# Mutating a nanobody against a penicillinase repressor

The target was the penicillinase repressor from Flavobacterium.

Target sequence: MKPIKTKVTPDQIMALEKLMEQLVDFKPTAISNKVVKSVLEDVADKIHVRYRKIIKSADLFNAKKTIGLELKYHEAASMHTFIQMSLPNIPKEEKAYNDLFKLSNDLHQKLI

Starting nanobody, numbered sequentially along the chain: QVQLQESGGGLVQAGGSLRLSCAASGNIFSIENSGWYRQAPGKEREFVASITRGGITDYADSVKGRFTISRDNAKNTVYLQMNSLKPEDTAVYYCAVAVEEEGRPGRYTLYWGQGTQVTVSS

Modelled complex:
């Protein structure tokens, strides 16, 4: 499978970082969801690296800047799945909802 | 927890100057990054300026040469010096900081202020 390439804003990286922190509390029982968690524990390292870099960058507060994010197909699919599972728990009026919703749609388009 | 207090806003005539301050207090090991946004009525929030702990700055094109961001690490305070003010600069100005909290190395939280009004009359 070819890699999935997307561009994310600093706000999307911040939202992803917070989402990846929630993996510790994700306690799946189905094998398919255990695979999602296992894959995303490795993806979380990639997100942490980008998060720490952007936190220290003058670009952090500039919403027009983007960062490249390259994921293997199964990493992108697992990310899309976990975002979809998590969106119902985020109030729709919060900025993080919109940031994750847009990313989820982009990932979906690239996965199909 | 960290709290931000903005000050220094107000009413000024075009061509004048204001200096905004954003004082951070609470459980702070360091302020890693900081910046200012503004929002005028009926408009989207706009990036104004940022400064990193290492002193690297960025500015919106609309304020370059007129505004200067700076920081005082000893006081955990971020400043925005606004010179040659124009009516178009009228907005509520918000500060934001990325804070590494005491006892949580490598973990950063973004805090936003409640805003200070800047009004520039012709």
């Amino acid at each position: 499978m070819k890699p999935i390439k997307t561009k994310v804003t600093p706000d999307q990286i911040m939202a992803l970082e917070k989402l990846m922190e929630q993996l510790v509390d994700f306690k799946p029982t189905a094998i398919s969801n255990k695979v999602v968690k296992s894959v995303l524990e490795d993806v979380a390292d990639k997100i942490h690296v980008r998060y720490r870099k952007i936190i220290k960058s003058a670009d952090l507060f500039n919403a027009k800047k983007t960062i490249g994010l390259e994921l293997k197909y199964h990493e992108a699919a697992s990310m899309h799945t976990f975002i979809q599972m998590s969106l119902p728990n985020i109030p729709k009026e919060e900025k993080a909802y919109n940031d994750l919703f847009k990313l989820s749609n982009d990932l979906h388009q690239k996965l199909i | 927890q960290v709290q931000l207090q903005e000050s220094g806003g107000g009413l000024v005539q075009a061509g004048g100057s204001l200096r905004l301050s954003c004082a951070a207090s609470g459980n702070i090991f360091s302020i890693e990054n900081s910046g200012w946004y503004r929002q005028a009525p009926g408009k989207e929030r706009e990036f104004v300026a940022s400064i990193t702990r290492g002193g690297i700055t960025d500015y919106a094109d609309s304020v370059k040469g007129r505004f200067t961001i700076s920081r005082d690490n000893a006081k955990n305070t971020v400043y925005l010096q606004m010179n040659s003010l124009k009516p178009e600069d009228t907005a509520v100005y918000y500060c934001a900081v990325a804070v590494e909290e005491e006892g949580r190395p490598g973990r950063y939280t973004l805090y936003w202020g409640q805003g200070t009004q800047v009004t520039v009359s012709s």

All structures and binding changes reported here were predicted by computation, not observed in experiments.

## Trial 1: T52->G

Binder T52, in CDR2, rested against target loop residues S57 and A58. Under T52->G, the predicted affinity moved downward, and the starting design remained the parent. No reliable pose emerged; removing the side chain probably cost the loop some support.

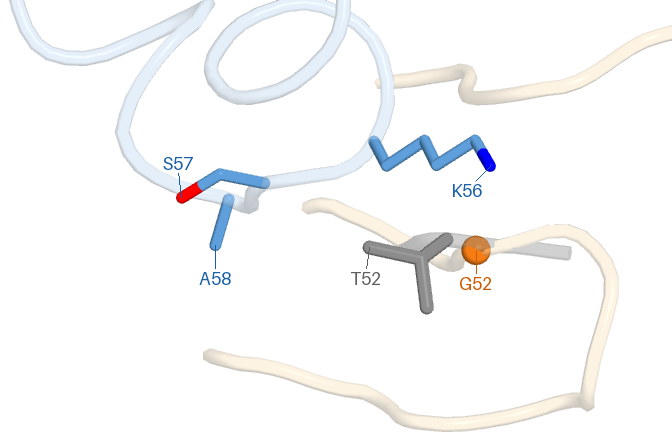
T52->G, with the old side chain in gray, the new residue in orange and target K56, S57 and A58 in blue. Here and below, any dashes link polar atoms that lie close in one sampled model; the text follows the consensus of the predictions, so the two can differ.

## Trial 2: E32->K, I56->H, D58->S

Binder E32, in CDR1, lay against target K56. In CDR2, I56 grazed target A58, and D58 sat near the like-charged target D59. With these mutations, the complex was predicted to form less readily, and none was kept. The pose was uncertain. A lysine facing target K56 might have been repelled, but its effect was not isolated.

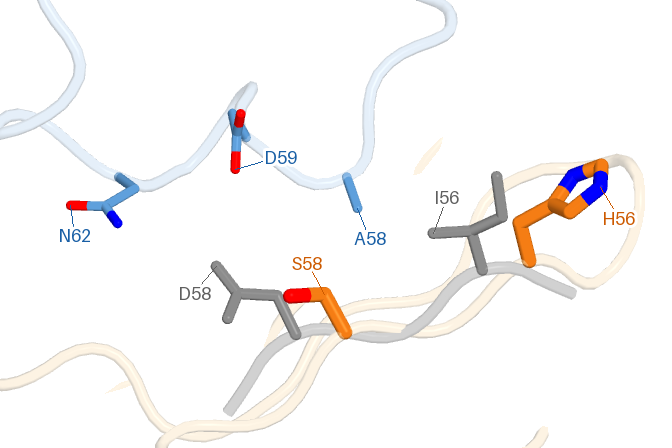
D58->S and I56->H with target A58, D59 and N62.

## Trial 3: E32->I, E101->Y, L110->D

Binder E32 touched target K56. In CDR3, E101 had no steady partner, while L110 nestled against target M14 and F61. With all three mutated, the modelled binder held the target far less firmly, and the parent stood. The variant could not be placed with confidence. Putting a charged aspartate against hydrophobic side chains was one plausible cause.

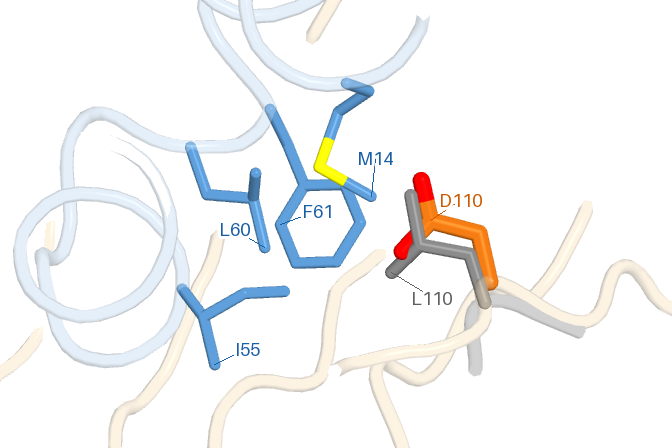
L110->D, laid onto the parent's pose, with target M14, I55, L60 and F61.

## Trial 4: L110->I

The binder leucine against target M14 and F61 was exchanged for its isomer. Under L110->I, the computed affinity hardly moved, and the parent was retained. I110 kept both contacts and also reached target L60, suggesting that this patch accepted either branching pattern in an aliphatic side chain.

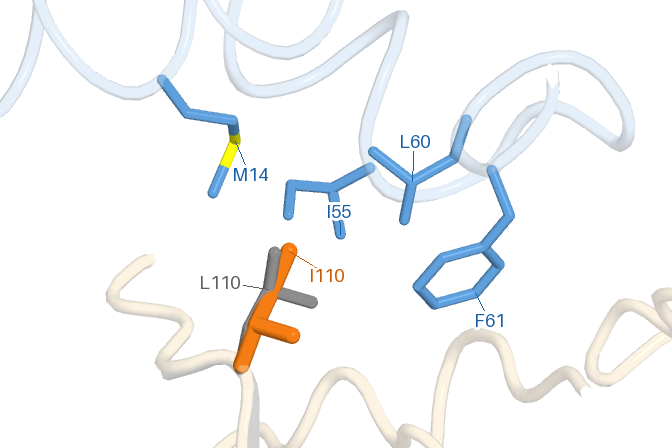
L110->I with target M14, I55, L60 and F61.

## Trial 5: N33->E

Binder N33, in CDR1, hydrogen-bonded to the backbone of target I55 and S57 and leaned on L60 and F61. After N33->E, the complex was expected to form far less readily, so the mutation was dropped. No dependable pose was found. Unlike an amide, a carboxylate cannot donate hydrogen bonds, and its charge probably suited these hydrophobic neighbours poorly.

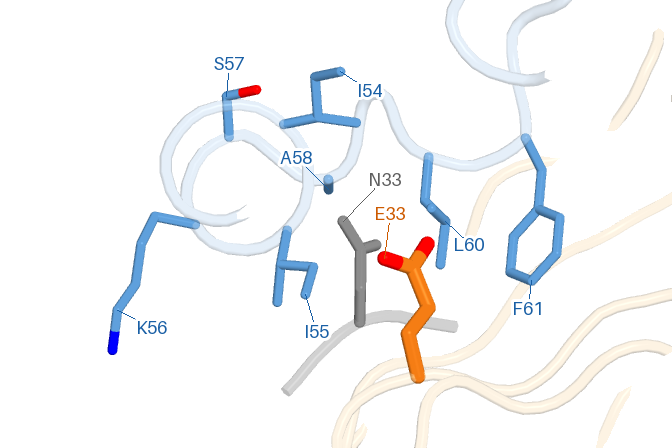
N33->E with the target stretch from I54 to F61.

## Trial 6: I56->S

Binder I56, in CDR2, only brushed target A58. With I56->S, the binder was predicted to hold the target more firmly, and this variant became the parent. The serine touched A58 just as lightly, and binder A98 lost its packing against target I55. These contacts did not explain the gain, although a small polar residue may have suited a site with so little to bury against.

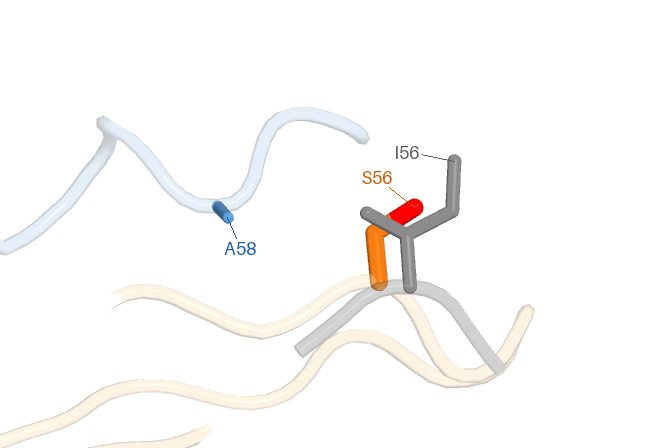
I56->S with target A58.

## Trial 7: Y108->F

Binder Y108, in CDR3, lay against target Y51 and I55 and made a backbone hydrogen bond to Y51. Under Y108->F, the predicted affinity fell, and tyrosine was kept. F108 preserved those contacts, while a salt bridge elsewhere, from binder D58 to target K65, disappeared. The hydroxyl seemed to matter, but the local contacts did not show why.

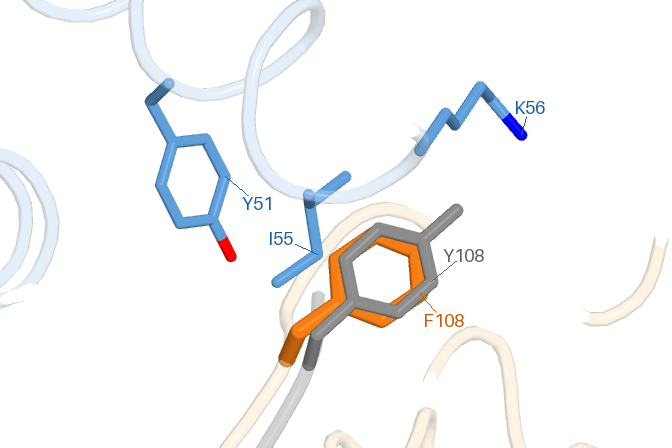
Y108->F with target Y51, I55 and K56.

## Trial 8: S34->K, D58->K, V97->T

Binder S34 (CDR1) and V97 (CDR3) skimmed target F61. Binder D58 touched target A58, sat near D59 and formed a salt bridge with K65. Once these were mutated, the modelled complex formed less readily, and the parent stayed. K58 kept the A58 contact and paired with target D59, but binder T52 lost its packing on target S57. The new charge pair apparently did not offset the other changes, whose separate effects were unknown.

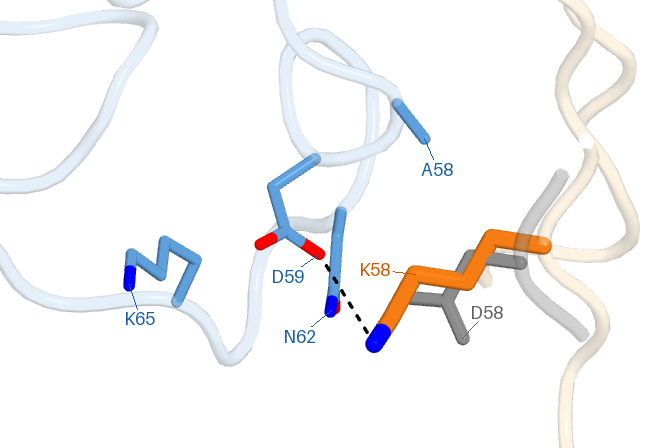
D58->K with target A58, D59, N62 and K65.

## Trial 9: D58->N, A98->V, E102->D

Binder D58 lay among target A58, D59 and K65. In CDR3, A98 lightly touched target I55, L60 and F61, and E102 had no lasting contact. With these mutations, the binder held the target far less firmly in the prediction, and all were discarded.

N58 made only glancing contacts, without the salt bridge, while V98 pressed on target I55. Binder S50 gained contact with target F61, and binder Y108 with target K56. However, binder E32 came away from target I55 and K56, and framework F47 from target N62. The interface seemed to have shifted unfavorably, with no single mutation clearly responsible.

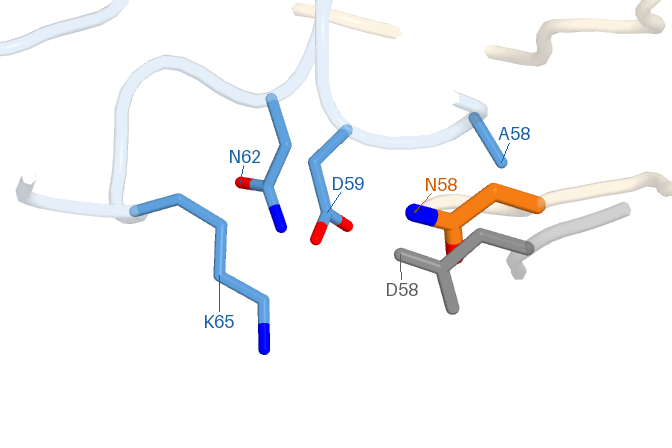
D58->N with target A58, D59, N62 and K65.

## Trial 10: P105->R

Binder P105, in CDR3, made no steady contact with the target. Under P105->R, the computed affinity moved sharply downward, and proline was retained. R105 found no stable partner either. Binder Y37 gained a hydrogen bond to the backbone of target N62 and binder A98 met target I55, but binder E32 lost I55 and binder D58 lost target K65. Proline restricts the backbone, so it may have held CDR3 in a useful shape.

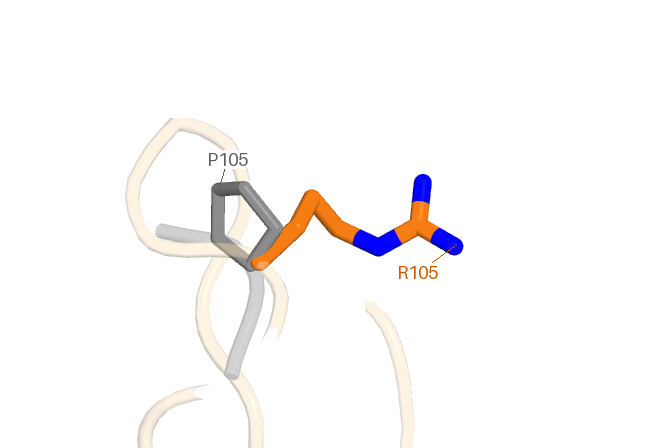
P105->R, with no target residue near enough to draw.

## Trial 11: N33->I, S56->H, T57->P

Binder N33 bonded to the backbone of target I55 and S57, while CDR2 residues S56 and T57 grazed target A58. After these mutations, the complex was predicted to form far less readily, leaving the parent unchanged. The pose was unresolved. Isoleucine could not replace the amide's hydrogen bonds, a plausible cause, though the histidine or proline could also have disturbed CDR2.

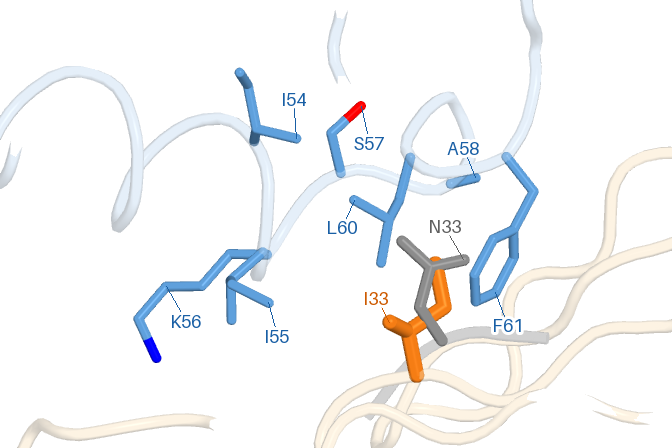
N33->I with target residues I54 through F61.

## Trial 12: N33->Q, S34->N, T52->S

Binder N33 engaged the target backbone beside L60 and F61, binder S34 brushed F61, and binder T52 rested on target S57 and A58. With these conservative mutations, the modelled binder held the target far less firmly, and none was carried forward.

Q33 bonded to the backbone of target I54, I55, S57 and L60, N34 still only brushed F61, and binder D58 gained a hydrogen bond to target N62. Meanwhile, binder S52 lacked the contact with target A58, and binder E32 lost target K56. The extra hydrogen bonds may have come at the expense of overall fit.

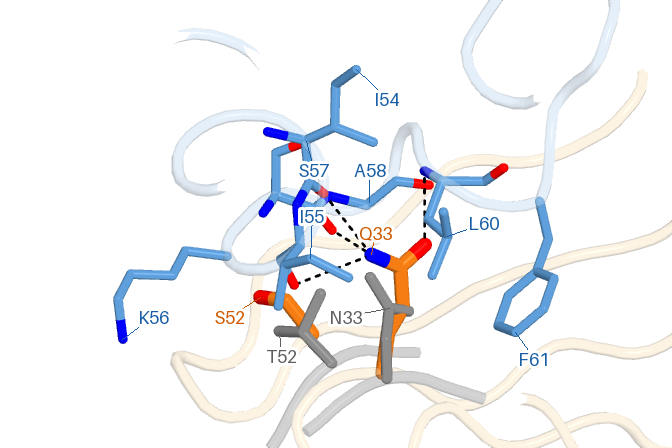
N33->Q and T52->S with the target segment from I54 to F61.

## Trial 13: D58->S, G103->R, L110->I

Binder D58 paired with target K65 but lay close to the acidic D59. In CDR3, G103 had no steady contact, and L110 covered target M14 and F61. Under these mutations, the predicted affinity moved upward, and all three entered the parent.

S58 still touched target A58, R103 had no regular partner, I110 kept the leucine's contacts, and binder A98 regained target I55. Relief of repulsion from D59 was a reasonable inference, but this trial did not isolate it, and earlier combinations removing that charge had fared worse.

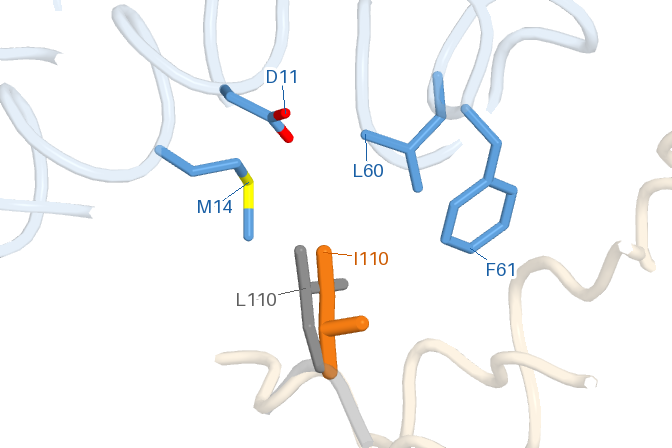
L110->I with target D11, M14, L60 and F61.

## Trial 14: Y108->L

The ring of binder Y108 rested against target Y51 and I55. After Y108->L, the complex was expected to form far less readily, and the parent stood. No trustworthy pose remained. Leucine is hydrophobic, but probably could not reproduce the broad, flat surface that tyrosine offered this target helix.

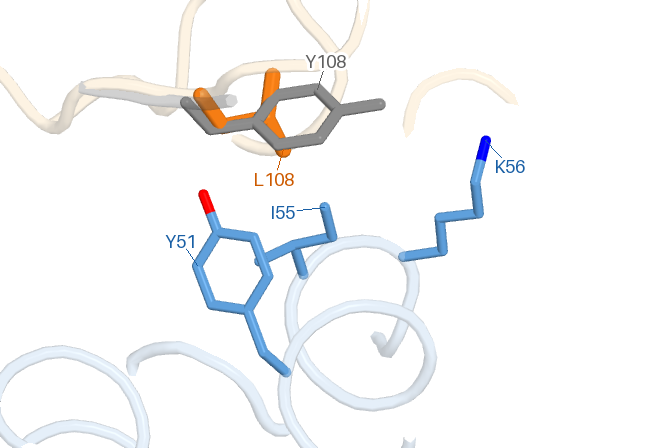
Y108->L with target Y51, I55 and K56.

## Trial 15: S50->I

Binder S50, in CDR2, hydrogen-bonded to the backbone of target A58. With S50->I, the binder was predicted to hold the target far less firmly, and the mutation was rejected. Its placement was uncertain. The bulky, branched side chain may have crowded the target loop.

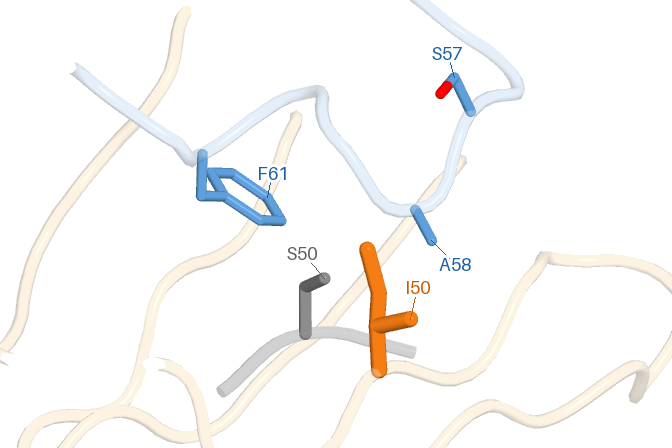
S50->I with target S57, A58 and F61.

## Trial 16: S50->G

This mutation removed the binder side chain that bonded to the backbone of target A58. Under S50->G, the computed affinity rose, and the variant became the parent. G50 barely reached A58 and binder A98 lost its packing on target I55, but binder S58 gained a hydrogen bond to target D59. Together with the isoleucine result, this suggested that room at position 50 mattered more than the serine's hydrogen bond.

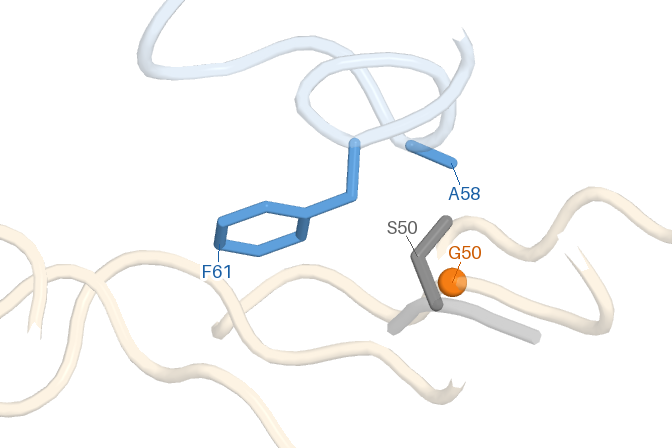
S50->G with target A58 and F61.

## Trial 17: S58->D

Binder S58 touched target A58 and hydrogen-bonded to target D59. With the original aspartate restored, the modelled complex formed far less readily, so serine stayed. D58 kept the A58 contact but replaced the hydrogen bond with a close approach of like charges. This single mutation supported the inference that an acid here was repelled by D59.

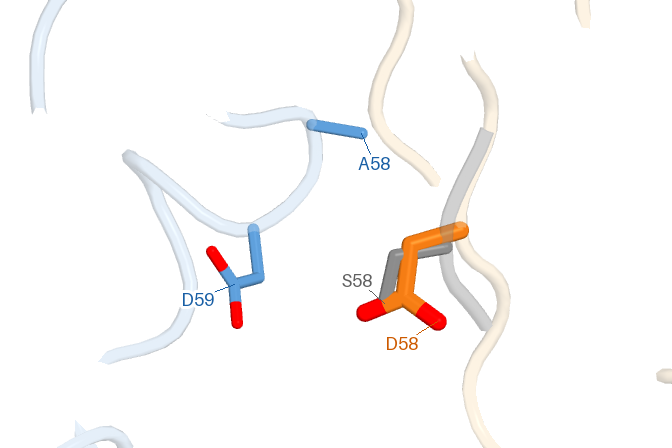
S58->D with target A58 and D59.

## Trial 18: R107->A, Y108->G, I110->Y

In CDR3, R107 formed salt bridges with target E17 and E21, Y108 lay against target Y51 and I55, and I110 met target M14 and F61. With these mutations, the binder's predicted hold was far weaker, and the parent was retained.

A107 lost the salt bridges, G108 kept only the backbone hydrogen bond, and Y110 contacted target M14, L60 and F61. Binder E32 also lost target K56, and binder N33 its bond to target S57. Removing two large contacting side chains probably outweighed anything Y110 added, though the effects were not separated.

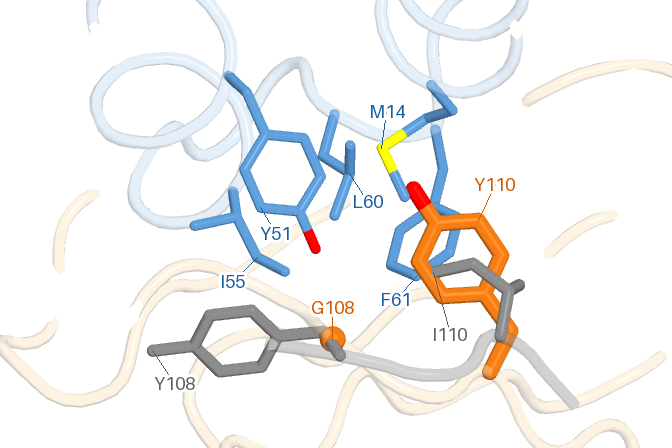
I110->Y and Y108->G with target M14, Y51, I55, L60 and F61.

## Final design: S50->G, I56->S, D58->S, G103->R, L110->I

The best design came from trial 16. It was predicted to bind far better than the start, with a confidently modelled interface.

Final sequence: QVQLQESGGGLVQAGGSLRLSCAASGNIFSIENSGWYRQAPGKEREFVAGITRGGSTSYADSVKGRFTISRDNAKNTVYLQMNSLKPEDTAVYYCAVAVEEERRPGRYTIYWGQGTQVTVSS

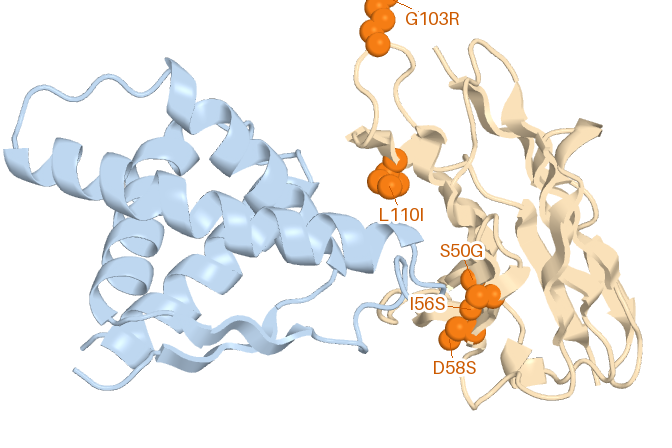
The whole final complex, with the target pale blue, the binder pale orange and side chains differing from the start as orange spheres.

## What this target wanted from a binder

The predictions favored a binder that enclosed the target loop from S57 to N62. Binder N33, F47, A96 and I110 surrounded target F61, and N33 also bonded to the target backbone. Every variant replacing that asparagine fared far worse, although only glutamate was tried alone. Leucine or isoleucine suited binder position 110, beside target M14.

In CDR2, the predictions favored glycine at 50 for apparent room, threonine at 52 for packing, serine over isoleucine at 56, and serine at 58 to bond with target D59. Along the target helices, they favored tyrosine at binder 108, against Y51 and I55, over phenylalanine and especially leucine. Complementary charges completed the final model, though none was tested alone: binder E32 with target K56, R45 with target D11, R104 with target E21, and R107 with target E17 and E21.

The predictions argued against an acid at binder 33 or 58, and probably at 110, against bulk at 50, and against exchanging P105 for arginine, even though that proline made no steady target contact.